Scientist: The target is a HIT domain-containing protein, with this sequence: MDYEQLKIKSYKHWDLYLHENQCYLGRVFLLLKNETGVEDFLAIEGEARDEFFRIGIDVKIALKTLFQPDKMNYAALSNTSPAIHVHIVPRYQDEREFAGVLFKDTRWGSNYAPYDRSFELEESVLFKIRDALKEQL

The starting design is a 71-residue minibinder with three helices: NARIERLIRQVQKSLRSLARLGDEKSIRKLQKWREEFRRILEQKDGRSDDKVIEELRKLLQAIQVYLALQD

Predicted starting complex, target first:
Amino acid sequence: MDYEQLKIKSYKHWDLYLHENQCYLGRVFLLLKNETGVEDFLAIEGEARDEFFRIGIDVKIALKTLFQPDKMNYAALSNTSPAIHVHIVPRYQDEREFAGVLFKDTRWGSNYAPYDRSFELEESVLFKIRDALKEQL
Amino acid sequence: NARIERLIRQVQKSLRSLARLGDEKSIRKLQKWREEFRRILEQKDGRSDDKVIEELRKLLQAIQVYLALQD
Repeated sequence: MDYEQLKIKSYKHWDLYLHENQCYLGRVFLLLKNETGVEDFLAIEGEARDEFFRIGIDVKIALKTLFQPDKMNYAALSNTSPAIHVHIVPRYQDEREFAGVLFKDTRWGSNYAPYDRSFELEESVLFKIRDALKEQL
Repeated sequence: NARIERLIRQVQKSLRSLARLGDEKSIRKLQKWREEFRRILEQKDGRSDDKVIEELRKLLQAIQVYLALQD
């Protein structure tokens, strides 16, 4: 898959992507547009910092509108990548249905990780989630 | 060109991170992106700095998105 197909929106300082693994319905991440090599999330300054929080609020509202998550998790880990990126992970106490598929947060009440890496979803449903988020943003 | 040097270092670092994953899909991605990186570097003196920057930025983005998906 061309992962650029999972881009939801490009902002001045960040790109928003749908995560390909939707074991948490609506999971996305923000990737910093950064050529300076800054790798510490807390070192982000100025417009990039301000924009991150504006995008985060917009994404939270969009996810609430679409899927009514019971909690949100925000994770700046960068264990596999030197690039600054932040996962935005909606969490669900009960099942949700979208596009004919049932989504269940099997880890509700606990850390979102380790998540189900074997979760599979038809590409058409994945793109419907992407498109629903695009419409809200 | 300092911007090109920074992008090269970032691509190198991201490829090293990718090399640590070890699964079949990541190994195929690593092989593909190492070859593309080599091509960009071999051709850079025959191209404008802006073209080289565009190619390096696209490559870096592709690697970083893949790595974020694994995190």

Where do they meet?

Colleague: The binder's third helix lies against target strand residues Y17, F29, L31 and H85, with target Y3 alongside. Its last residue, D71, reaches the target loop around T80, while its first helix faces the target's acidic E35 and E39. Every structure here is computed, and every statement about binding is a prediction from a modeled interface, not a measurement.

Scientist: What happens with A68I and L69Q?

Colleague: Predicted affinity rises, and this mutant becomes the parent, the design that subsequent substitutions are made in and compared with. Near the end of helix 3, I68 keeps alanine's contacts with target F29 and H85 and also reaches target L31. Q69 retains most of leucine's packing while adding hydrogen bonds to the backbone of target L18 and E20. Fuller hydrophobic packing and the new polar contacts could both contribute.

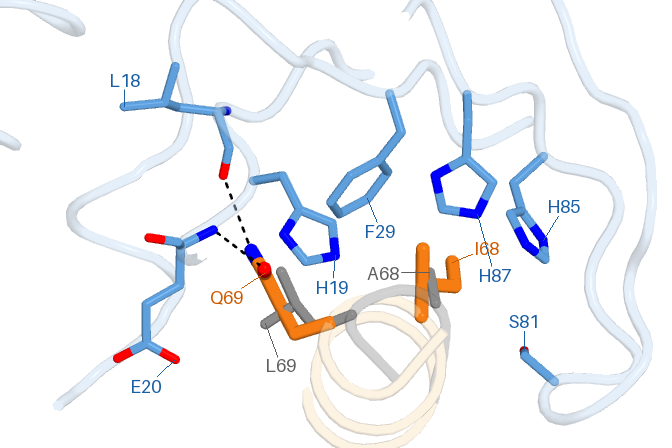
A68I and L69Q near target L18, E20, F29 and H85, with old side chains gray, new ones orange and target residues blue. Here and below, any dashes link polar atoms that lie close in one sampled model; the text follows the consensus of the predictions, so the two can differ.

Scientist: What about Q10L and S14N, in helix 1?

Colleague: The pair is predicted to be advantageous and is carried forward. L10 trades glutamine's hydrogen bond to the backbone of target E35 for packing against that residue. N14 rests against target P82, which serine only grazed. Closer packing on these loops may explain the gain, though neither substitution is tested alone.

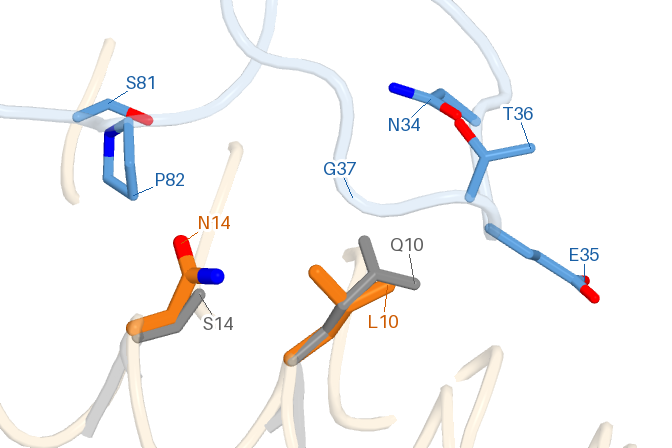
Q10L and S14N beside target E35, G37 and P82.

Scientist: And L7Y with I68L?

Colleague: They are predicted to be tolerated, with no clear gain, so the parent stays. L68 covers target F29, L31 and H85 as isoleucine does, suggesting that either aliphatic shape fits. In helix 1, Y7 contacts target N34 instead of E35. Binder R3 and K13 lose their salt bridges, while binder R6 gains one with target E39.

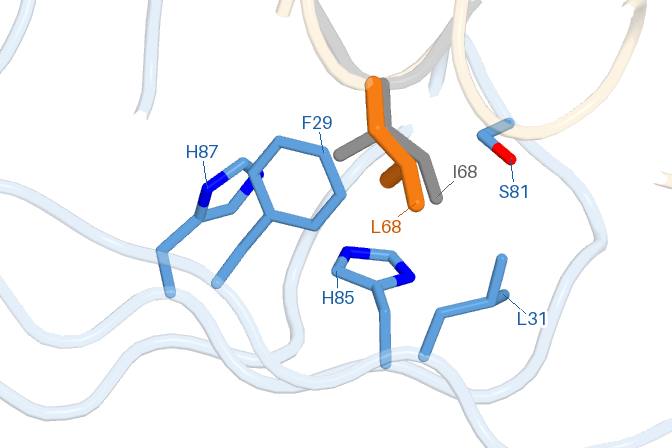
I68L among target F29, L31, S81 and H85.

Scientist: How does the mutant with L7M, K25A, L67F and D71T fare?

Colleague: It scores below the parent. M7 and F67 keep the leucines' partners, but A25, in helix 2, loses the hydrogen bond to target Y3. At the terminus, T71 gives up aspartate's hydrogen bonds to target T80 and H85, and a backbone bond to target H19. These polar losses are the likely cost.

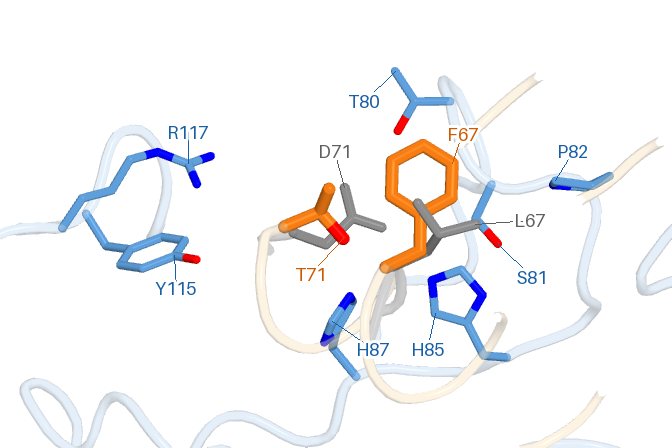
D71T and L67F near target T80, S81 and H85.

Scientist: What do L21Q, K29R, R57E and V65L do?

Colleague: Predicted affinity falls sharply. In helix 3, R57E replaces a salt bridge to target E35 with a like charge that makes no lasting contact. The larger L65 adds target E4 and F29 to valine's partners, yet binder K25 loses its bond to target Y3. Q21 meets target T80, and R29 stays off the interface. Charge repulsion or a shifted helix could be responsible.

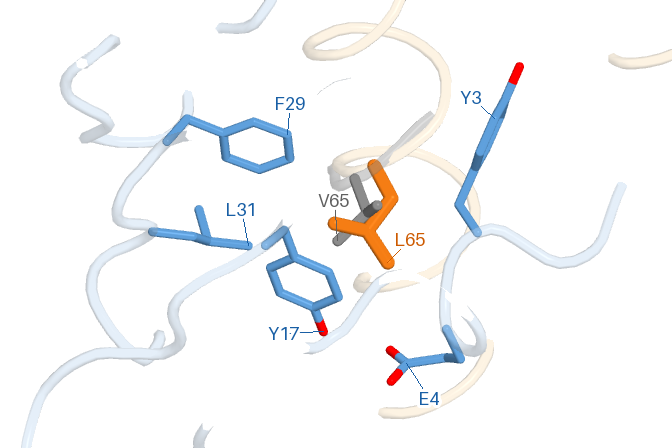
V65L beside target Y3, E4, Y17 and F29.

Scientist: Suppose the substitutions are L7V and L10Y.

Colleague: The predicted effect is negative. Both helix 1 positions still lie against target E35, and the tyrosine also reaches target G37. Farther away, binder L67 loses contact with target T80. The local contacts offer no clear explanation.

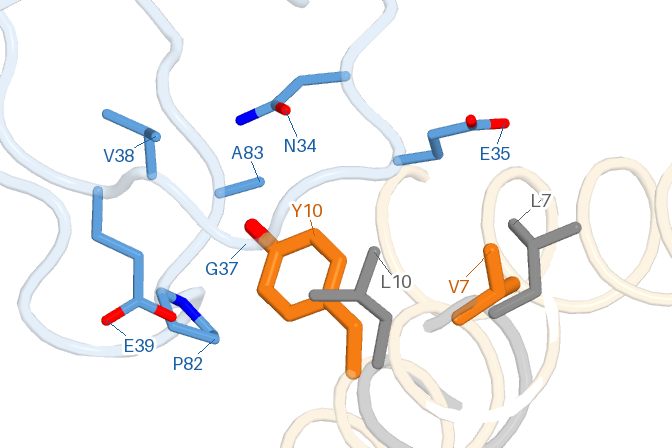
L7V and L10Y near target N34, E35 and G37.

Scientist: How about E5D, Q12R, L67M and D71E?

Colleague: This mutant scores above the parent and replaces it. D5 and R12 have no stable target partners, and M67 lies on target T80 and S81 as leucine did. Glutamate is one methylene longer than aspartate, and E71 now hydrogen bonds to target H87 as well as H85, and to the backbone of target T80 and S81. That reach is the most plausible source of the gain, although binder L21 and I68 also pick up contacts.

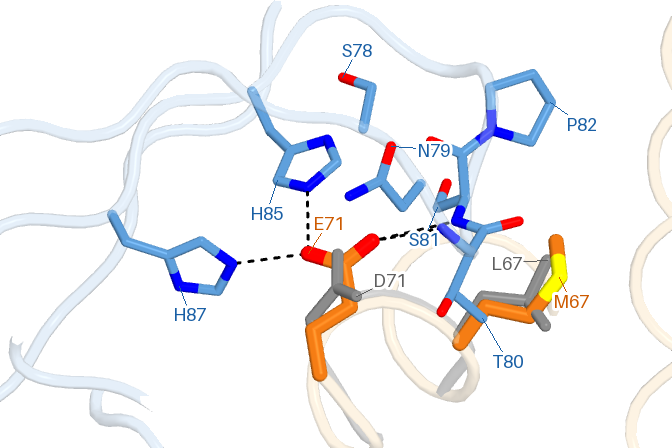
D71E and L67M with target T80, S81, H85 and H87.

Scientist: What comes of R3K, R6L, Q64K and I68A?

Colleague: Together they are predicted to destabilize the complex. K3 preserves the salt bridge to target E35, and L6 and K64 add some packing. However, A68 no longer reaches target L31 or S81, and the backbone bonds from binder positions 68 and 71 to target H19 disappear. Alanine may be too small to seat this end of the helix well.

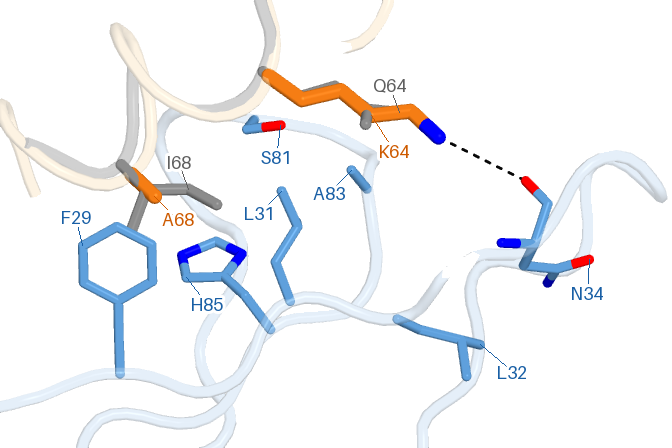
I68A and Q64K near target F29, L31, A83 and H85.

Scientist: And L21I together with E71P?

Colleague: Predicted affinity falls. I21, in helix 1, keeps leucine's contact with target T80. P71 merely rests against target R117, having lost glutamate's whole hydrogen-bond network. Proline has neither a polar side chain nor a backbone NH, and it restricts the chain's shape, so it is the likelier cause.

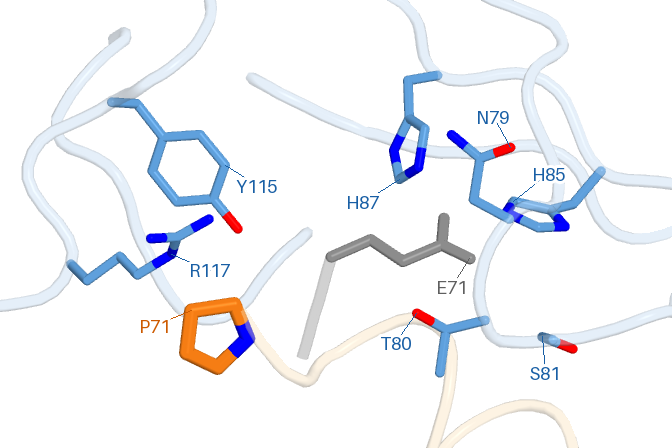
E71P near target T80, H85, H87 and R117.

Scientist: What is the result for L21K and V65W?

Colleague: They are predicted to be severely damaging. K21 only brushes target T80. Where valine sat on target Y3 and Y17, tryptophan also spreads over target M1, D2, L6 and F29. Meanwhile, binder K25 loses its bond to target Y3, and binder R57 its salt bridge to target E35. The bulky ring may displace the binder, so touching more residues need not mean fitting better.

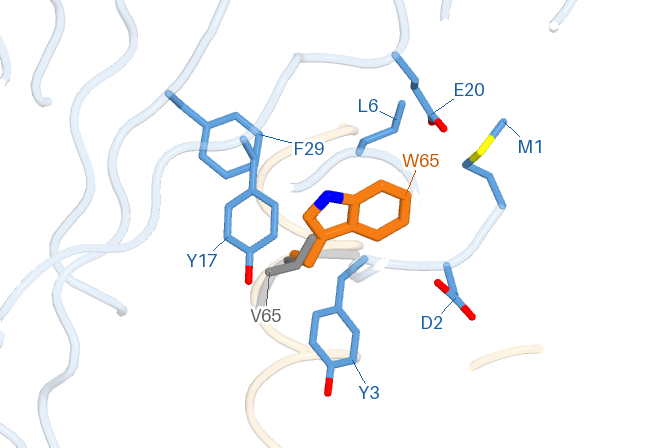
V65W among target M1, Y3, L6, Y17 and F29.

Scientist: Take L10W, L21F, Y66R and E71K.

Colleague: That combination scores below the parent. W10 makes broader contact with the target loop around E35, F21 stays on target T80, and R66, in helix 3, gains a salt bridge to target E20. But K71 retains only a backbone bond to target Y115. Its amine seems a poor substitute for glutamate's hydrogen-bond acceptors, a loss that may outweigh the additions.

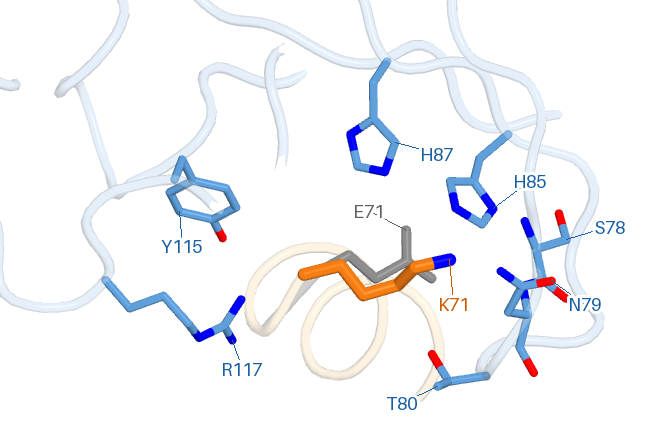
E71K with target T80, H85, H87 and Y115.

Scientist: What about K13V, N14R, R57L and E71Q?

Colleague: Predicted affinity is about unchanged, and the parent is kept. V13 loses the salt bridge to target E39, but neighboring R14 takes it over. L57 still lies against target E35, without arginine's charge pairing. Q71 hydrogen bonds to target T80 but no longer to the target histidines. Those bonds, and the charges at binder positions 57 and 71, therefore seem dispensable in this combination, perhaps because R14 compensates.

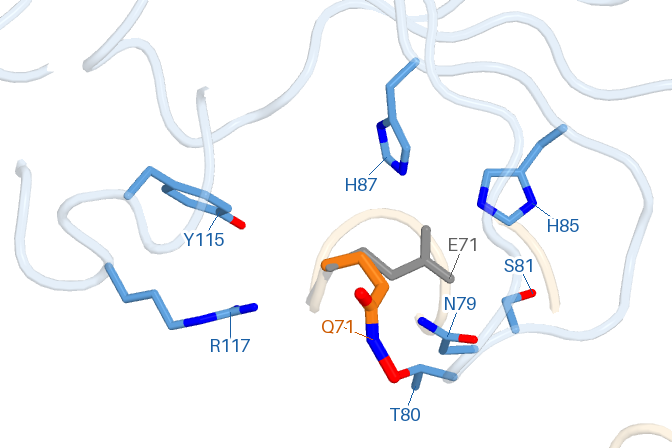
E71Q beside target T80, S81, H85 and H87.

Scientist: How do L21S and Q69W compare with the parent?

Colleague: They score far below it. The short S21 lets go of target T80. W69 keeps much of glutamine's contact pattern and reaches target L6, but loses the hydrogen bond to the backbone of target E20. Binder K25 and Y66 both lose contact with target Y3, suggesting that the large ring disturbs this part of the interface.

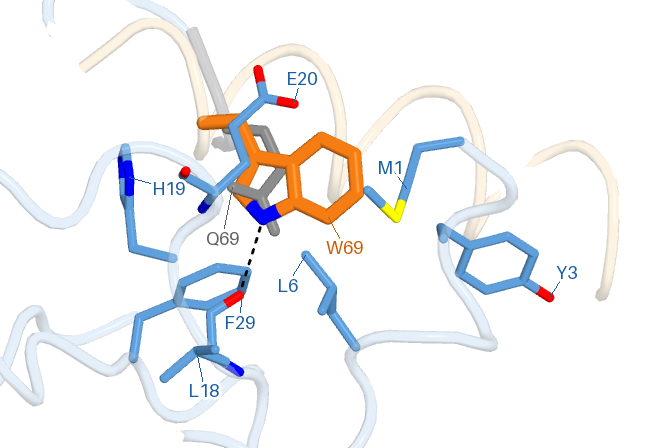
Q69W among target Y3, L6, H19, E20 and F29.

Scientist: And the mutant with R3Q, K13R, R20V and M67Y?

Colleague: Its predicted effect is negative. Q3 makes a hydrogen bond to target E35 in place of a salt bridge, while R13 preserves the pairing with target E39. V20 loses arginine's glancing contact with target N79 and T80. Y67 keeps target S81 but leaves T80, which binder L21 also leaves. A looser hold on that loop may contribute.

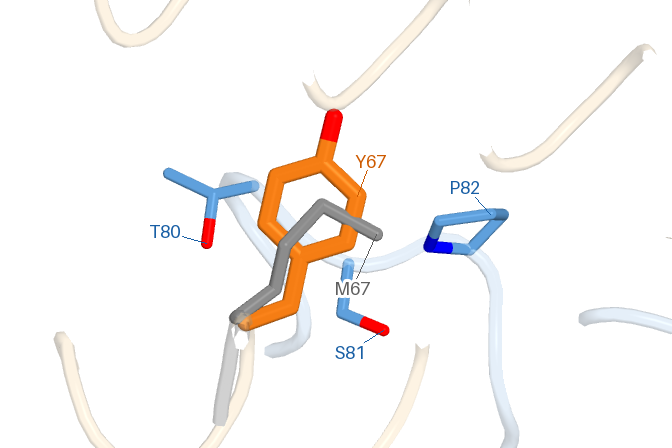
M67Y beside target T80, S81 and P82.

Scientist: What happens with L10K, N14D, I68Y and E71P?

Colleague: They are predicted to destabilize the complex greatly. The binder cannot be placed reliably, so there are no new contacts to interpret. In the parent, these positions engage target E35, P82, the F29 patch and the histidines, respectively. Disturbing them all together may be too much, but no single substitution can be blamed.

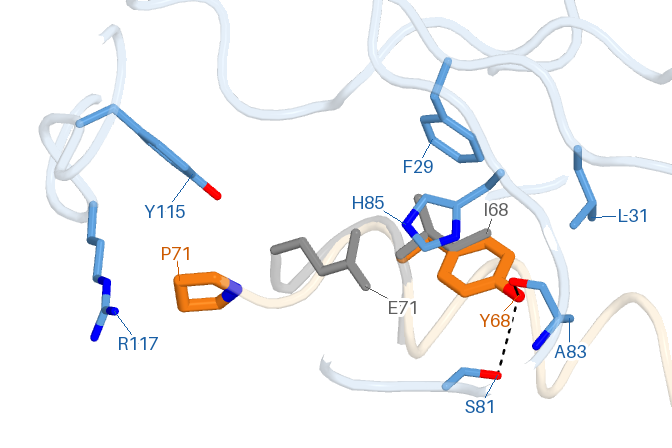
I68Y and E71P with target F29, L31, H85 and Y115.

Scientist: What do K25R and E55A change?

Colleague: The predicted effect is roughly neutral, so neither is kept. R25 hydrogen bonds to target Y3 just as lysine does, and binder position 55 has no lasting target contact either way. Binder I68 loses its backbone bond to target H19, apparently at little cost.

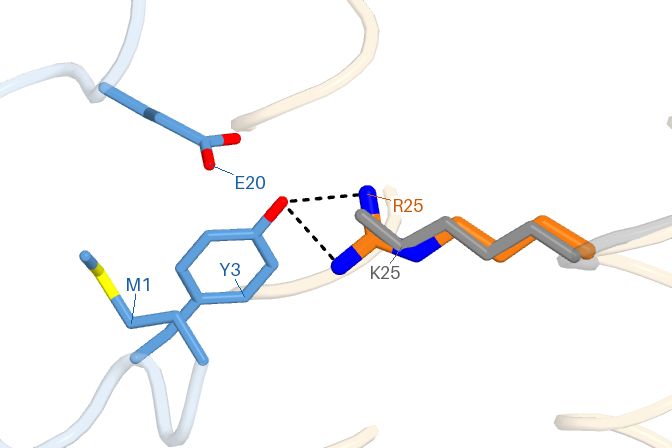
K25R near target M1, Y3 and E20.

Scientist: And R57M with E71D?

Colleague: The pair is predicted to be damaging. M57 loses the salt bridge and nearly all contact with target E35. D71 keeps its backbone bonds, but no longer hydrogen bonds to target T80, S81, H85 or H87. This fits the idea that reach matters at the terminus, though R57M may share the cost.

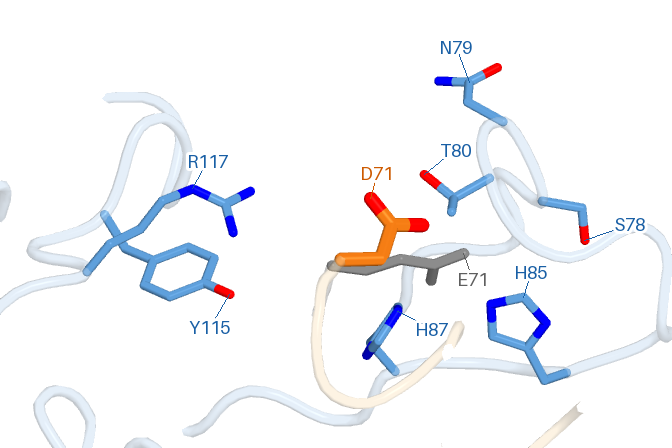
E71D near target T80, H85, H87 and Y115.

Scientist: Which design is best overall?

Colleague: The one carrying E5D, Q10L, Q12R, S14N, L67M, A68I, L69Q and D71E. Its predicted affinity is far above that of the starting design, and its interface is modeled with confidence.

Its sequence is: NARIDRLIRLVRKNLRSLARLGDEKSIRKLQKWREEFRRILEQKDGRSDDKVIEELRKLLQAIQVYMIQQE

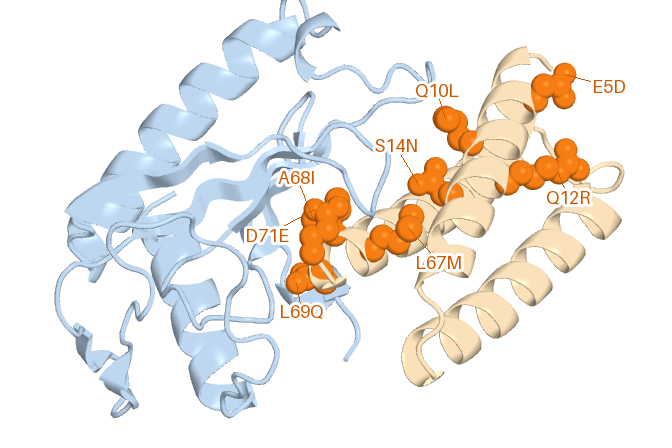
The final complex, with the target pale blue, the binder pale orange and side chains that differ from the start as orange spheres.

Scientist: So what does this target want from a binder?

Colleague: The predictions favor a closely fitted end of helix 3, although every mutant combines substitutions, so individual preferences are inferences. Binder position 68 suits isoleucine or leucine against target F29, L31 and H85. Glutamine at 69 both packs and bonds to the target backbone. At 71, glutamate is favored for reaching the target's T80 loop and histidines, with glutamine tolerated in one combination.

Around that core, the predictions favor a binder with leucine at 10, asparagine or arginine at 14 against target P82, and leucine at 21 and methionine at 67 against target T80. Lysine or arginine at 25 can bond to target Y3, and basic side chains complement target E35 and E39.

They disfavor an acid at binder position 57, anything tried that is larger than valine at 65, alanine or tyrosine at 68, and proline, lysine or a shorter side chain at 71. Mutants with aromatic rings at 10, 67 or 69 also score below their parents. Added bulk often touches more of this target, but the predictions favor side chains that fit while preserving the surrounding hydrogen bonds.